Side-chain swaps in a minibinder against a Mucilaginibacter protein

The target, a pathogenicity locus protein from Mucilaginibacter or possibly one domain of it: MKKQINIQLSAGEKATLREQKIKINALNNYAADEVAGILKASPQRTLEIAALIEFQSIPSLGINFATELIAQGYYSLKQLEGKDAVELYNAFEKHCGVWADPCVEDCYRLLTHYITHRDDSKRWWHFTAERKAYRAQFGFPADRPTTPWYNQPQYKKMKQYQEAIA

The starting binder, 87 residues long: NKSAFLLILEQAAESYAFELFERILKKLAKKGYDEEEMKKQFKKRVKKFFDFIIDVLELDEEDKKVIRKDFGVFQNEFYKDFLKKLR

Co-folded model of the target and the binder:
């Protein structure tokens, strides 16, 4: 089933669509370059739109993962060809300065698997067992951040809830 | 910064729900529901759980909307995987 793509339309972009009488959900009918043309996007915004569409084409990987890839400087799957999922996840933790939730690594494992095999039958949770086995055997890099994600104030309530219902 | 925060939070919520969902679906499978009723009962229980998680988060309304939409997709995909195992 075709996935509805979130490209984070600005207020100005929404106004542009209204002027052209194009509904937001109709954007799924266009290629990324056509969407950028319709929105009268700047060159940088055009790159962002294309990246958001391409990254979210991978099943179970959504806008927050796609936005984070862009924040790390990735704008295409081609730029990620040959990259190692473990190295990508370790770099993500160093970028954040925190010990992140381990299922974020499962998203990177899905990403690299899809790039290599173009296998759209997989979801991030299909990589959990592989990740647990790998980390049990090889651990983490010596320079891994030591502050758990849930010890930061913005995350604290989420962890308290998880502990309360465990 | 914000994108990393939302990613970690969303994945933590989904991974925690994943563990709970498998238990819910196993209990429902024992009740002999047809496929449509089992999906209805699963969605009902999952919605209660997710609404509670989202209510305790200090997120603006646009971020909550995104996470709720992603969670709906995750829930549907998980349910489809479970049905494959029953067949």
């Amino acid at each position: 089933m075709k996935k509805q793509i979130n490209i984070q339309l600005s207020a100005g972009e929404k106004a542009t669509l209204r002027e052209q009488k194009i509904k937001i959900n109709a954007l799924n009918n266009y290629a990324a370059d056509e969407v950028a043309g319709i929105l009268k996007a700047s060159p940088q915004r055009t790159l962002e739109i294309a990246a958001l569409i391409e990254f979210q084409s991978i099943p179970s990987l959504g806008i927050n993962f796609a936005t984070e890839l862009i924040a790390q400087g990735y704008y295409s799957l081609k730029q990620l060809e040959g990259k190692d999922a473990v190295e990508l996840y370790n770099a993500f933790e160093k970028h954040c300065g925190v010990w992140a939730d381990p299922c974020v690594e499962d998203c990177y494992r899905l990403l690299t698997h899809y790039i290599t095999h173009r296998d759209d039958s997989k979801r991030w949770w299909h990589f959990t067992a592989e990740r647990k086995a790998y980390r049990a055997q090889f651990g983490f890099p010596a320079d891994r951040p030591t502050t758990p994600w849930y010890n930061q104030p913005q995350y604290k309530k989420m962890k308290q809830y998880q502990e309360a219902i465990a | 910064n914000k994108s990393a925060f939302l990613l970690i939070l969303e994945q933590a919520a989904e991974s925690y729900a994943f563990e709970l969902f498998e238990r819910i679906l196993k209990k429902l499978a024992k009740k002999g529901y047809d496929e449509e009723e089992m999906k209805k009962q699963f969605k009902k229980r999952v919605k209660k759980f997710f609404d509670f998680i989202i209510d305790v988060l200090e997120l603006d309304e646009e971020d909550k909307k995104v996470i709720r939409k992603d969670f709906g997709v995750f829930q549907n995909e998980f349910y489809k995987d479970f049905l494959k195992k029953l067949r």

The binder's first helix lay across target Asn64, Glu68, Phe92 and the stretch from Ala100 to Cys107. Its first and second helices met the target segment from Gln154 to Ile165, and its third reached Ile63, Trp124 and Trp125. Every structure and outcome here was computed, so whatever is said about binding is a prediction, not a measurement. Below, swapped residues belong to the binder and the residues they touch to the target.

The first design was p.Glu10Asp + p.Glu14Ala + p.Tyr16Phe + p.Phe52Tyr. Glu10 had hydrogen-bonded to Asn64 and Glu14 to Trp124, while Tyr16 lay against Gln162 and Ile165, and Phe52 against Tyr161. It ranked about level with the start, which was kept. Asp10, Ala14 and Tyr52 retained their partners, and Phe16 moved toward Trp149, Met158 and Lys159. Ala14 could not form the hydrogen bond, which therefore seemed dispensable.

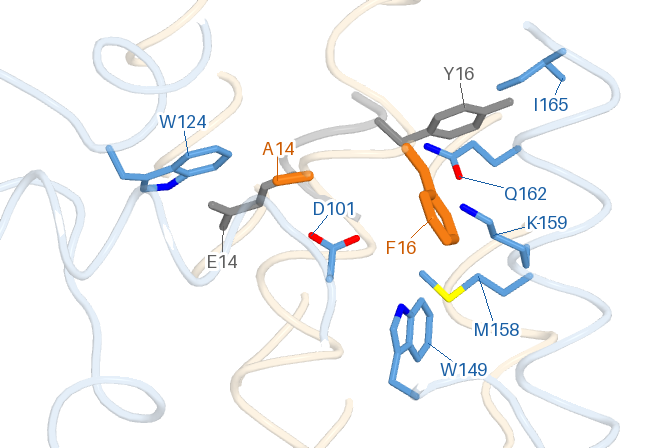
Swaps p.Tyr16Phe and p.Glu14Ala near target Trp124, Trp149, Met158 and Gln162, with old side chains gray, new ones orange and target residues blue. Here and below, any dashes link polar atoms that lie close in one sampled model; the text counts only contacts that most of the models share.

Next came p.Tyr16Asn + p.Val66Trp, replacing that same tyrosine and a valine that touched Ile63. The ranking hardly moved, and the start remained. Asn16 touched only Ile165, and Trp66 reached Gln4 and Asn6. Position 16 apparently did not require a ring.

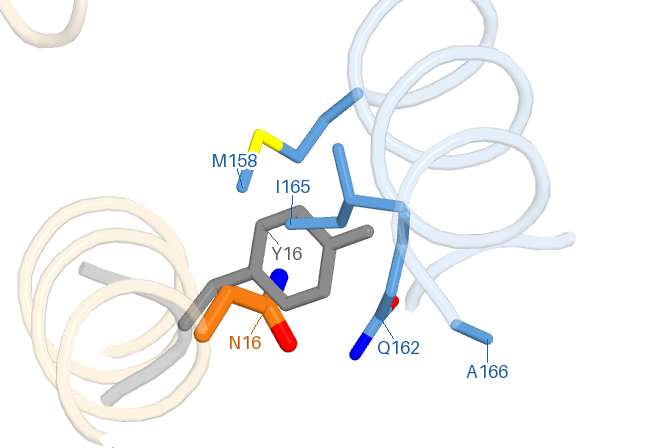
Swap p.Tyr16Asn beside target Met158, Gln162 and Ile165.

In p.Glu58Phe + p.Phe74Met, the old glutamate had formed a salt bridge with Lys157, and the old phenylalanine had rested on Trp124 and Trp125. This ranked better and became the best design so far. Phe58 lay against Gln154, while Met74 kept both tryptophans and added Ser60. Flexible methionine may have fitted the rings more comfortably, though either swap could have supplied the gain.

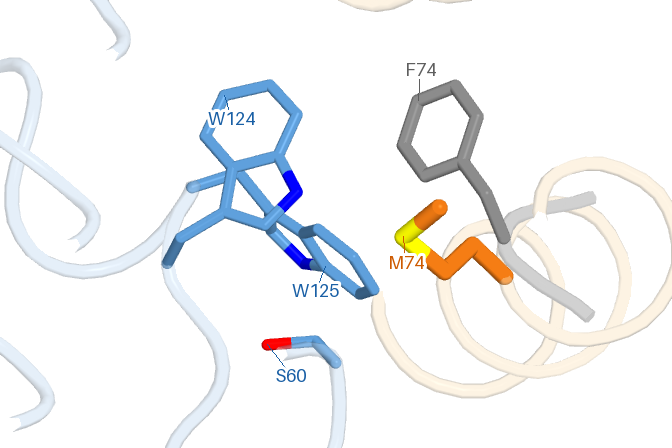
Swap p.Phe74Met with target Ser60, Trp124 and Trp125.

The design p.Leu7Phe + p.Asp70Glu changed a leucine nestled among Asn64, Phe65, Glu68, Phe92 and Val104, and an aspartate that grazed Gly62 and Ile63. It ranked much the same and was dropped. Phe7 additionally reached Cys107, and Glu70 hydrogen-bonded to the Ile63 backbone. The pocket seemed to accept a larger hydrophobic group without rewarding it.

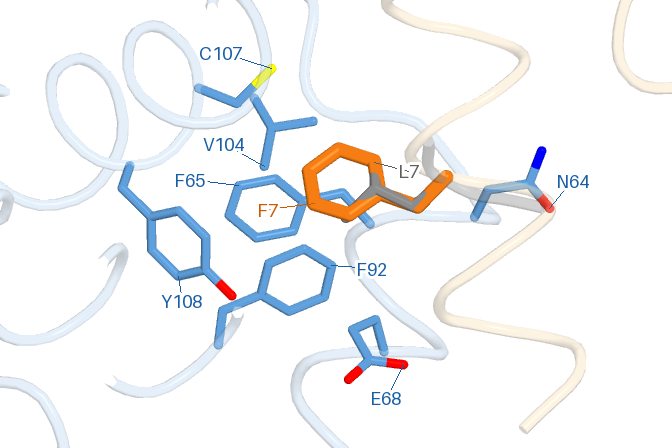
Swap p.Leu7Phe among target Phe65, Phe92, Val104 and Cys107.

Then came p.Gln11Met + p.Tyr16Leu + p.Phe18Gln + p.Val56Gln. Gln11 had touched Cys103, Val104 and Cys107, and Tyr16 had spanned Met158 to Ile165, hydrogen-bonding to Gln162. Phe18 had leaned on Trp124 and Trp125, and Val56 on Lys157. The result ranked better, and all four swaps were carried forward. Met11 added Trp124, plausibly suiting this nonpolar patch better than an amide had. Leu16 settled against Tyr155, Met158, Lys159 and Gln162, Gln18 hydrogen-bonded to Thr128, and Gln56 made only glancing contact. The credit could not be divided among them.

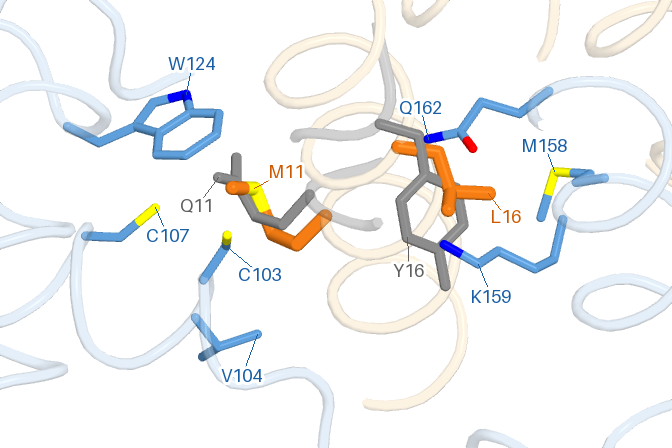
Swaps p.Gln11Met and p.Tyr16Leu with target Cys103, Val104, Cys107, Trp124, Met158 and Gln162.

The pair p.Ser3Ile + p.Met11Ala replaced that methionine and a serine hydrogen-bonded to Glu68. It ranked worse and was discarded. Ile3 lay on Thr67, Glu68 and Ala71, but the serine's bond was gone, as was the backbone bond from binder Ala4 to Glu68. Ala11 touched only Asp101. Either the lost bonds or the vacated nonpolar patch could explain the decline.

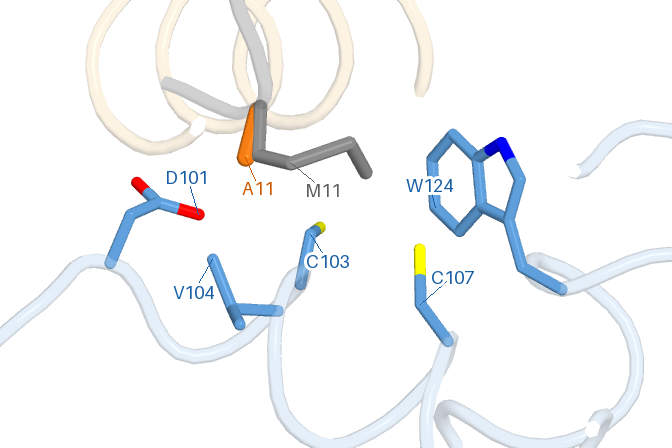
Swap p.Met11Ala near target Asp101, Cys103, Val104, Cys107 and Trp124.

With p.Leu20Asn + p.Asp81Asn, the residues replaced were a leucine against Ile165 and Ala166 and an aspartate hydrogen-bonded to His126. This design ranked far worse and was set aside. Neither asparagine held a steady contact, the binder shifted on the target, and binder Gln18 lost Trp124 and Thr128. Leucine had probably supplied a hydrophobic hold on the target's C-terminus that an amide could not.

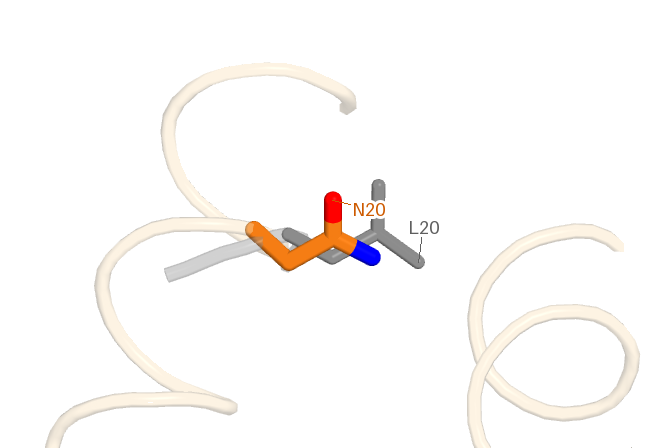
Swap p.Leu20Asn, with the old binder laid onto the new pose and no target residue near enough to draw.

In p.Glu10Asn + p.Glu77Tyr, Glu10 had been hydrogen-bonded to Asn64, and Glu77 had touched Trp125 and paired with Arg123. The design ranked better and took over as the best so far. Asn10 only brushed Asn64, while Tyr77 lay against Trp125 and His126, where aromatic packing may have outweighed the lost salt bridge. Binder Asp81 also lost its bond to His126, which pointed to position 20 as the likelier cause of the previous drop.

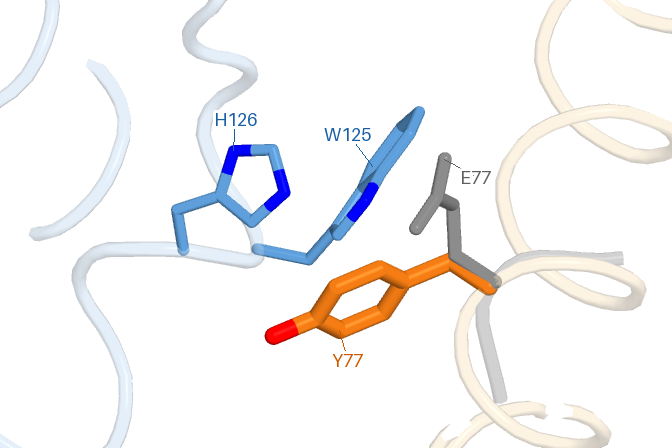
Swap p.Glu77Tyr by target Trp125 and His126, with the old binder laid onto the new pose.

The following design was p.Ser3Asn + p.Ala4Leu + p.Ile53Val + p.Asp63Asn. Ser3 and the Ala4 backbone had bonded to Glu68, with Ala4 also touching Phe92. Ile53 had met Met158, and Asp63 had touched Ile63 and hydrogen-bonded to Asn6. It ranked far worse and was not kept. Asn3 only skimmed the surface, Leu4 reached Cys96, Val53 stayed on Met158, and Asn63 lost steady contact. Binder Leu7 left Val104 and binder Ile8 left Phe92, so the bulkier Leu4 may have nudged the first helix out of its seat.

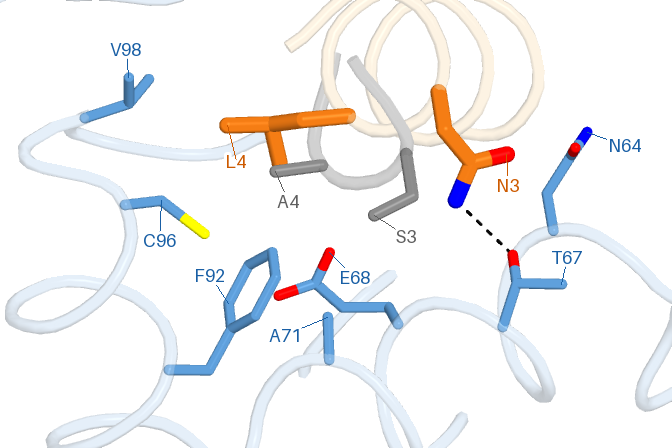
Swaps p.Ala4Leu and p.Ser3Asn near target Thr67, Glu68, Phe92 and Cys96.

The design p.Phe49Tyr + p.Asp63Asn changed that aspartate again, along with a phenylalanine resting on Gln162 and Ile165. It too ranked far worse, leaving the best design so far in place. Tyr49 merely grazed Tyr161, perhaps because its hydroxyl did not fit, and Asn63 again had no lasting partner. The shared swap cast suspicion on losing the carboxylate, a stronger hydrogen-bond acceptor than an amide, but it was never tested alone.

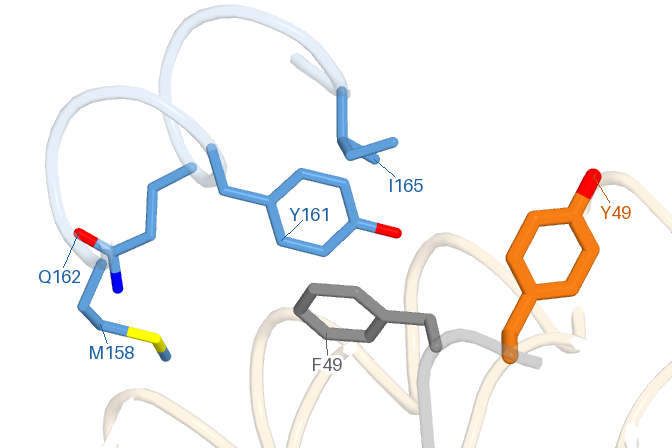
Swap p.Phe49Tyr beside target Tyr161, Gln162 and Ile165.

Next, p.Ser3Arg + p.Phe78Leu replaced the serine at Thr67 and Glu68 and a phenylalanine lying on Trp125. The design ranked far worse and was dropped. Arg3 touched Thr67 but made no salt bridge to Glu68, and binder Ala4 lost its backbone bond there. Leu78 had no steady contact. A small serine probably let the helix tip approach Glu68, and a ring probably reached Trp125 better than leucine.

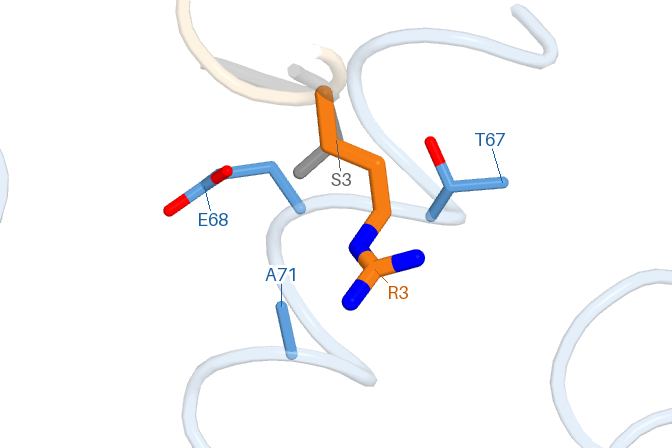
Swap p.Ser3Arg near target Thr67, Glu68 and Ala71.

Before p.Leu20Thr + p.Gln56Ser, Leu20 had covered Gln162, Ile165 and Ala166, and Gln56 had touched Met158 and hydrogen-bonded to Lys157. The pair ranked far worse and was discarded. Thr20 hydrogen-bonded to Gln162 but left Ile165 and Ala166, and Ser56 kept only Met158. As with asparagine, a smaller polar residue at position 20 seemed a poor substitute for leucine, though the loss of Lys157 may also have mattered.

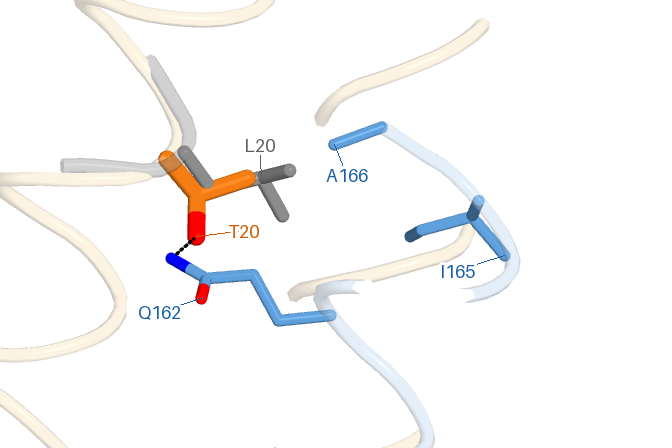
Swap p.Leu20Thr with target Gln162, Ile165 and Ala166.

In p.Phe5His + p.Ser15His, the phenylalanine had touched Gln152 and Gln154, and the serine Cys103. The design ranked no differently to speak of, and neither swap was kept. His5 made no steady contact, whereas His15 hydrogen-bonded to Asp101 and touched Pro102 and Cys103. The loss and gain may have cancelled, or both may have been minor.

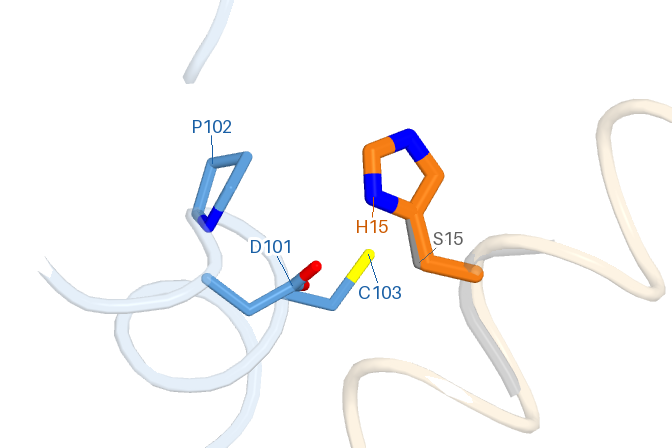
Swap p.Ser15His beside target Asp101, Pro102 and Cys103.

The design p.Ala12Lys + p.Arg23Tyr altered an alanine tucked against Asp101, Trp149 and Tyr155, and an arginine that paired with Glu163 while lying near the like-charged Lys159. It ranked far worse and was abandoned. The binder could not be placed with confidence, so no new contacts could be read. Lysine may have been too long for the alanine's space, and tyrosine could not replace the salt bridge.

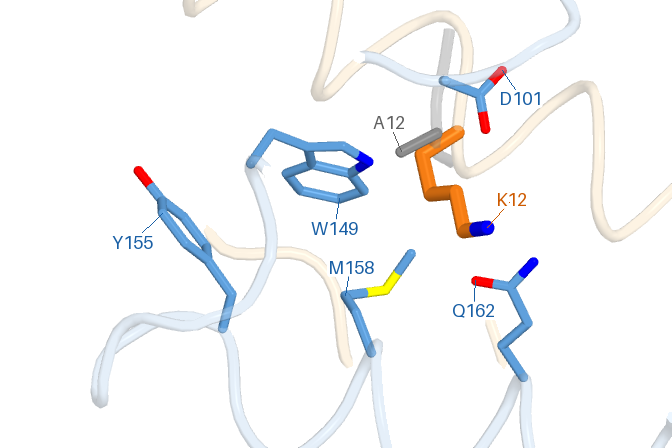
Swap p.Ala12Lys near target Asp101, Trp149 and Tyr155.

Then p.Ala12Tyr + p.Met74Ile changed the same alanine and the methionine on Trp124 and Trp125. This also ranked far worse and was not carried forward. Tyr12 hydrogen-bonded to the backbone of Met158 and Lys159, but the binder shifted and Ile74 had no steady contact. The large ring probably displaced the helix, and branched isoleucine may have lacked methionine's reach.

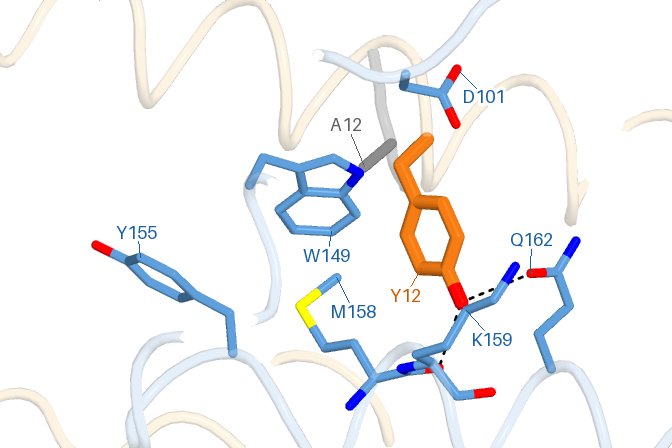
Swap p.Ala12Tyr among target Asp101, Trp149, Tyr155, Met158 and Lys159.

In p.Ala12Gly + p.Val73Glu, that alanine was replaced together with a valine touching Trp125. The design ranked better, and both swaps were kept. Gly12 made only faint contact with Asp101 and Trp149, while binder Ser15 gained a hydrogen bond to Asp101. Glu73 stayed on Trp125 and formed a salt bridge with Arg123, the former partner of binder Glu77. Extra room at position 12, the charge pair, or both may have helped.

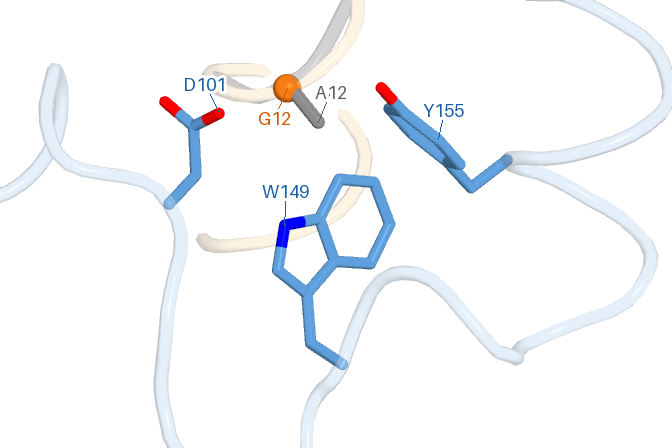
Swap p.Ala12Gly beside target Asp101, Trp149 and Tyr155.

That design was the best overall, ranking far better than the start, with a confidently predicted interface. It carried p.Glu10Asn + p.Gln11Met + p.Ala12Gly + p.Tyr16Leu + p.Phe18Gln + p.Val56Gln + p.Glu58Phe + p.Val73Glu + p.Phe74Met + p.Glu77Tyr.

Its sequence: NKSAFLLILNMGAESLAQELFERILKKLAKKGYDEEEMKKQFKKRVKKFFDFIIDQLFLDEEDKKVIRKDFGEMQNYFYKDFLKKLR

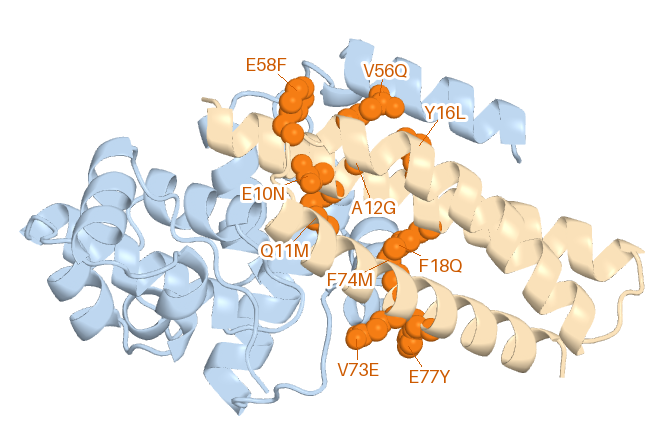
The final complex, with the target pale blue, the binder pale orange and side chains that differ from the start as orange spheres.

Since swaps always came in groups, the preference at any one position remained an inference. The predictions favored a first helix with hydrophobic side chains at binder positions 7, 8 and 11, covering target Phe92, Val104 and Cys107. They favored small residues where that helix ran close: Ser3 and Ala4 at target Glu68, and glycine or alanine at position 12 by target Asp101 and Trp149. Binder Leu20 and Phe49 suited the surface around target Ile165, while position 16 was more forgiving.

On the third helix, the predictions favored Met74, Tyr77 and Phe78 against the target's Trp124 to His126 patch, with Glu73 facing target Arg123 and Asp63 facing target Asn6. The changes to avoid were bulk at positions 3, 4 and 12, small polar residues at 20, shorter side chains at 11, 74 and 78, and loss of the charge at 63.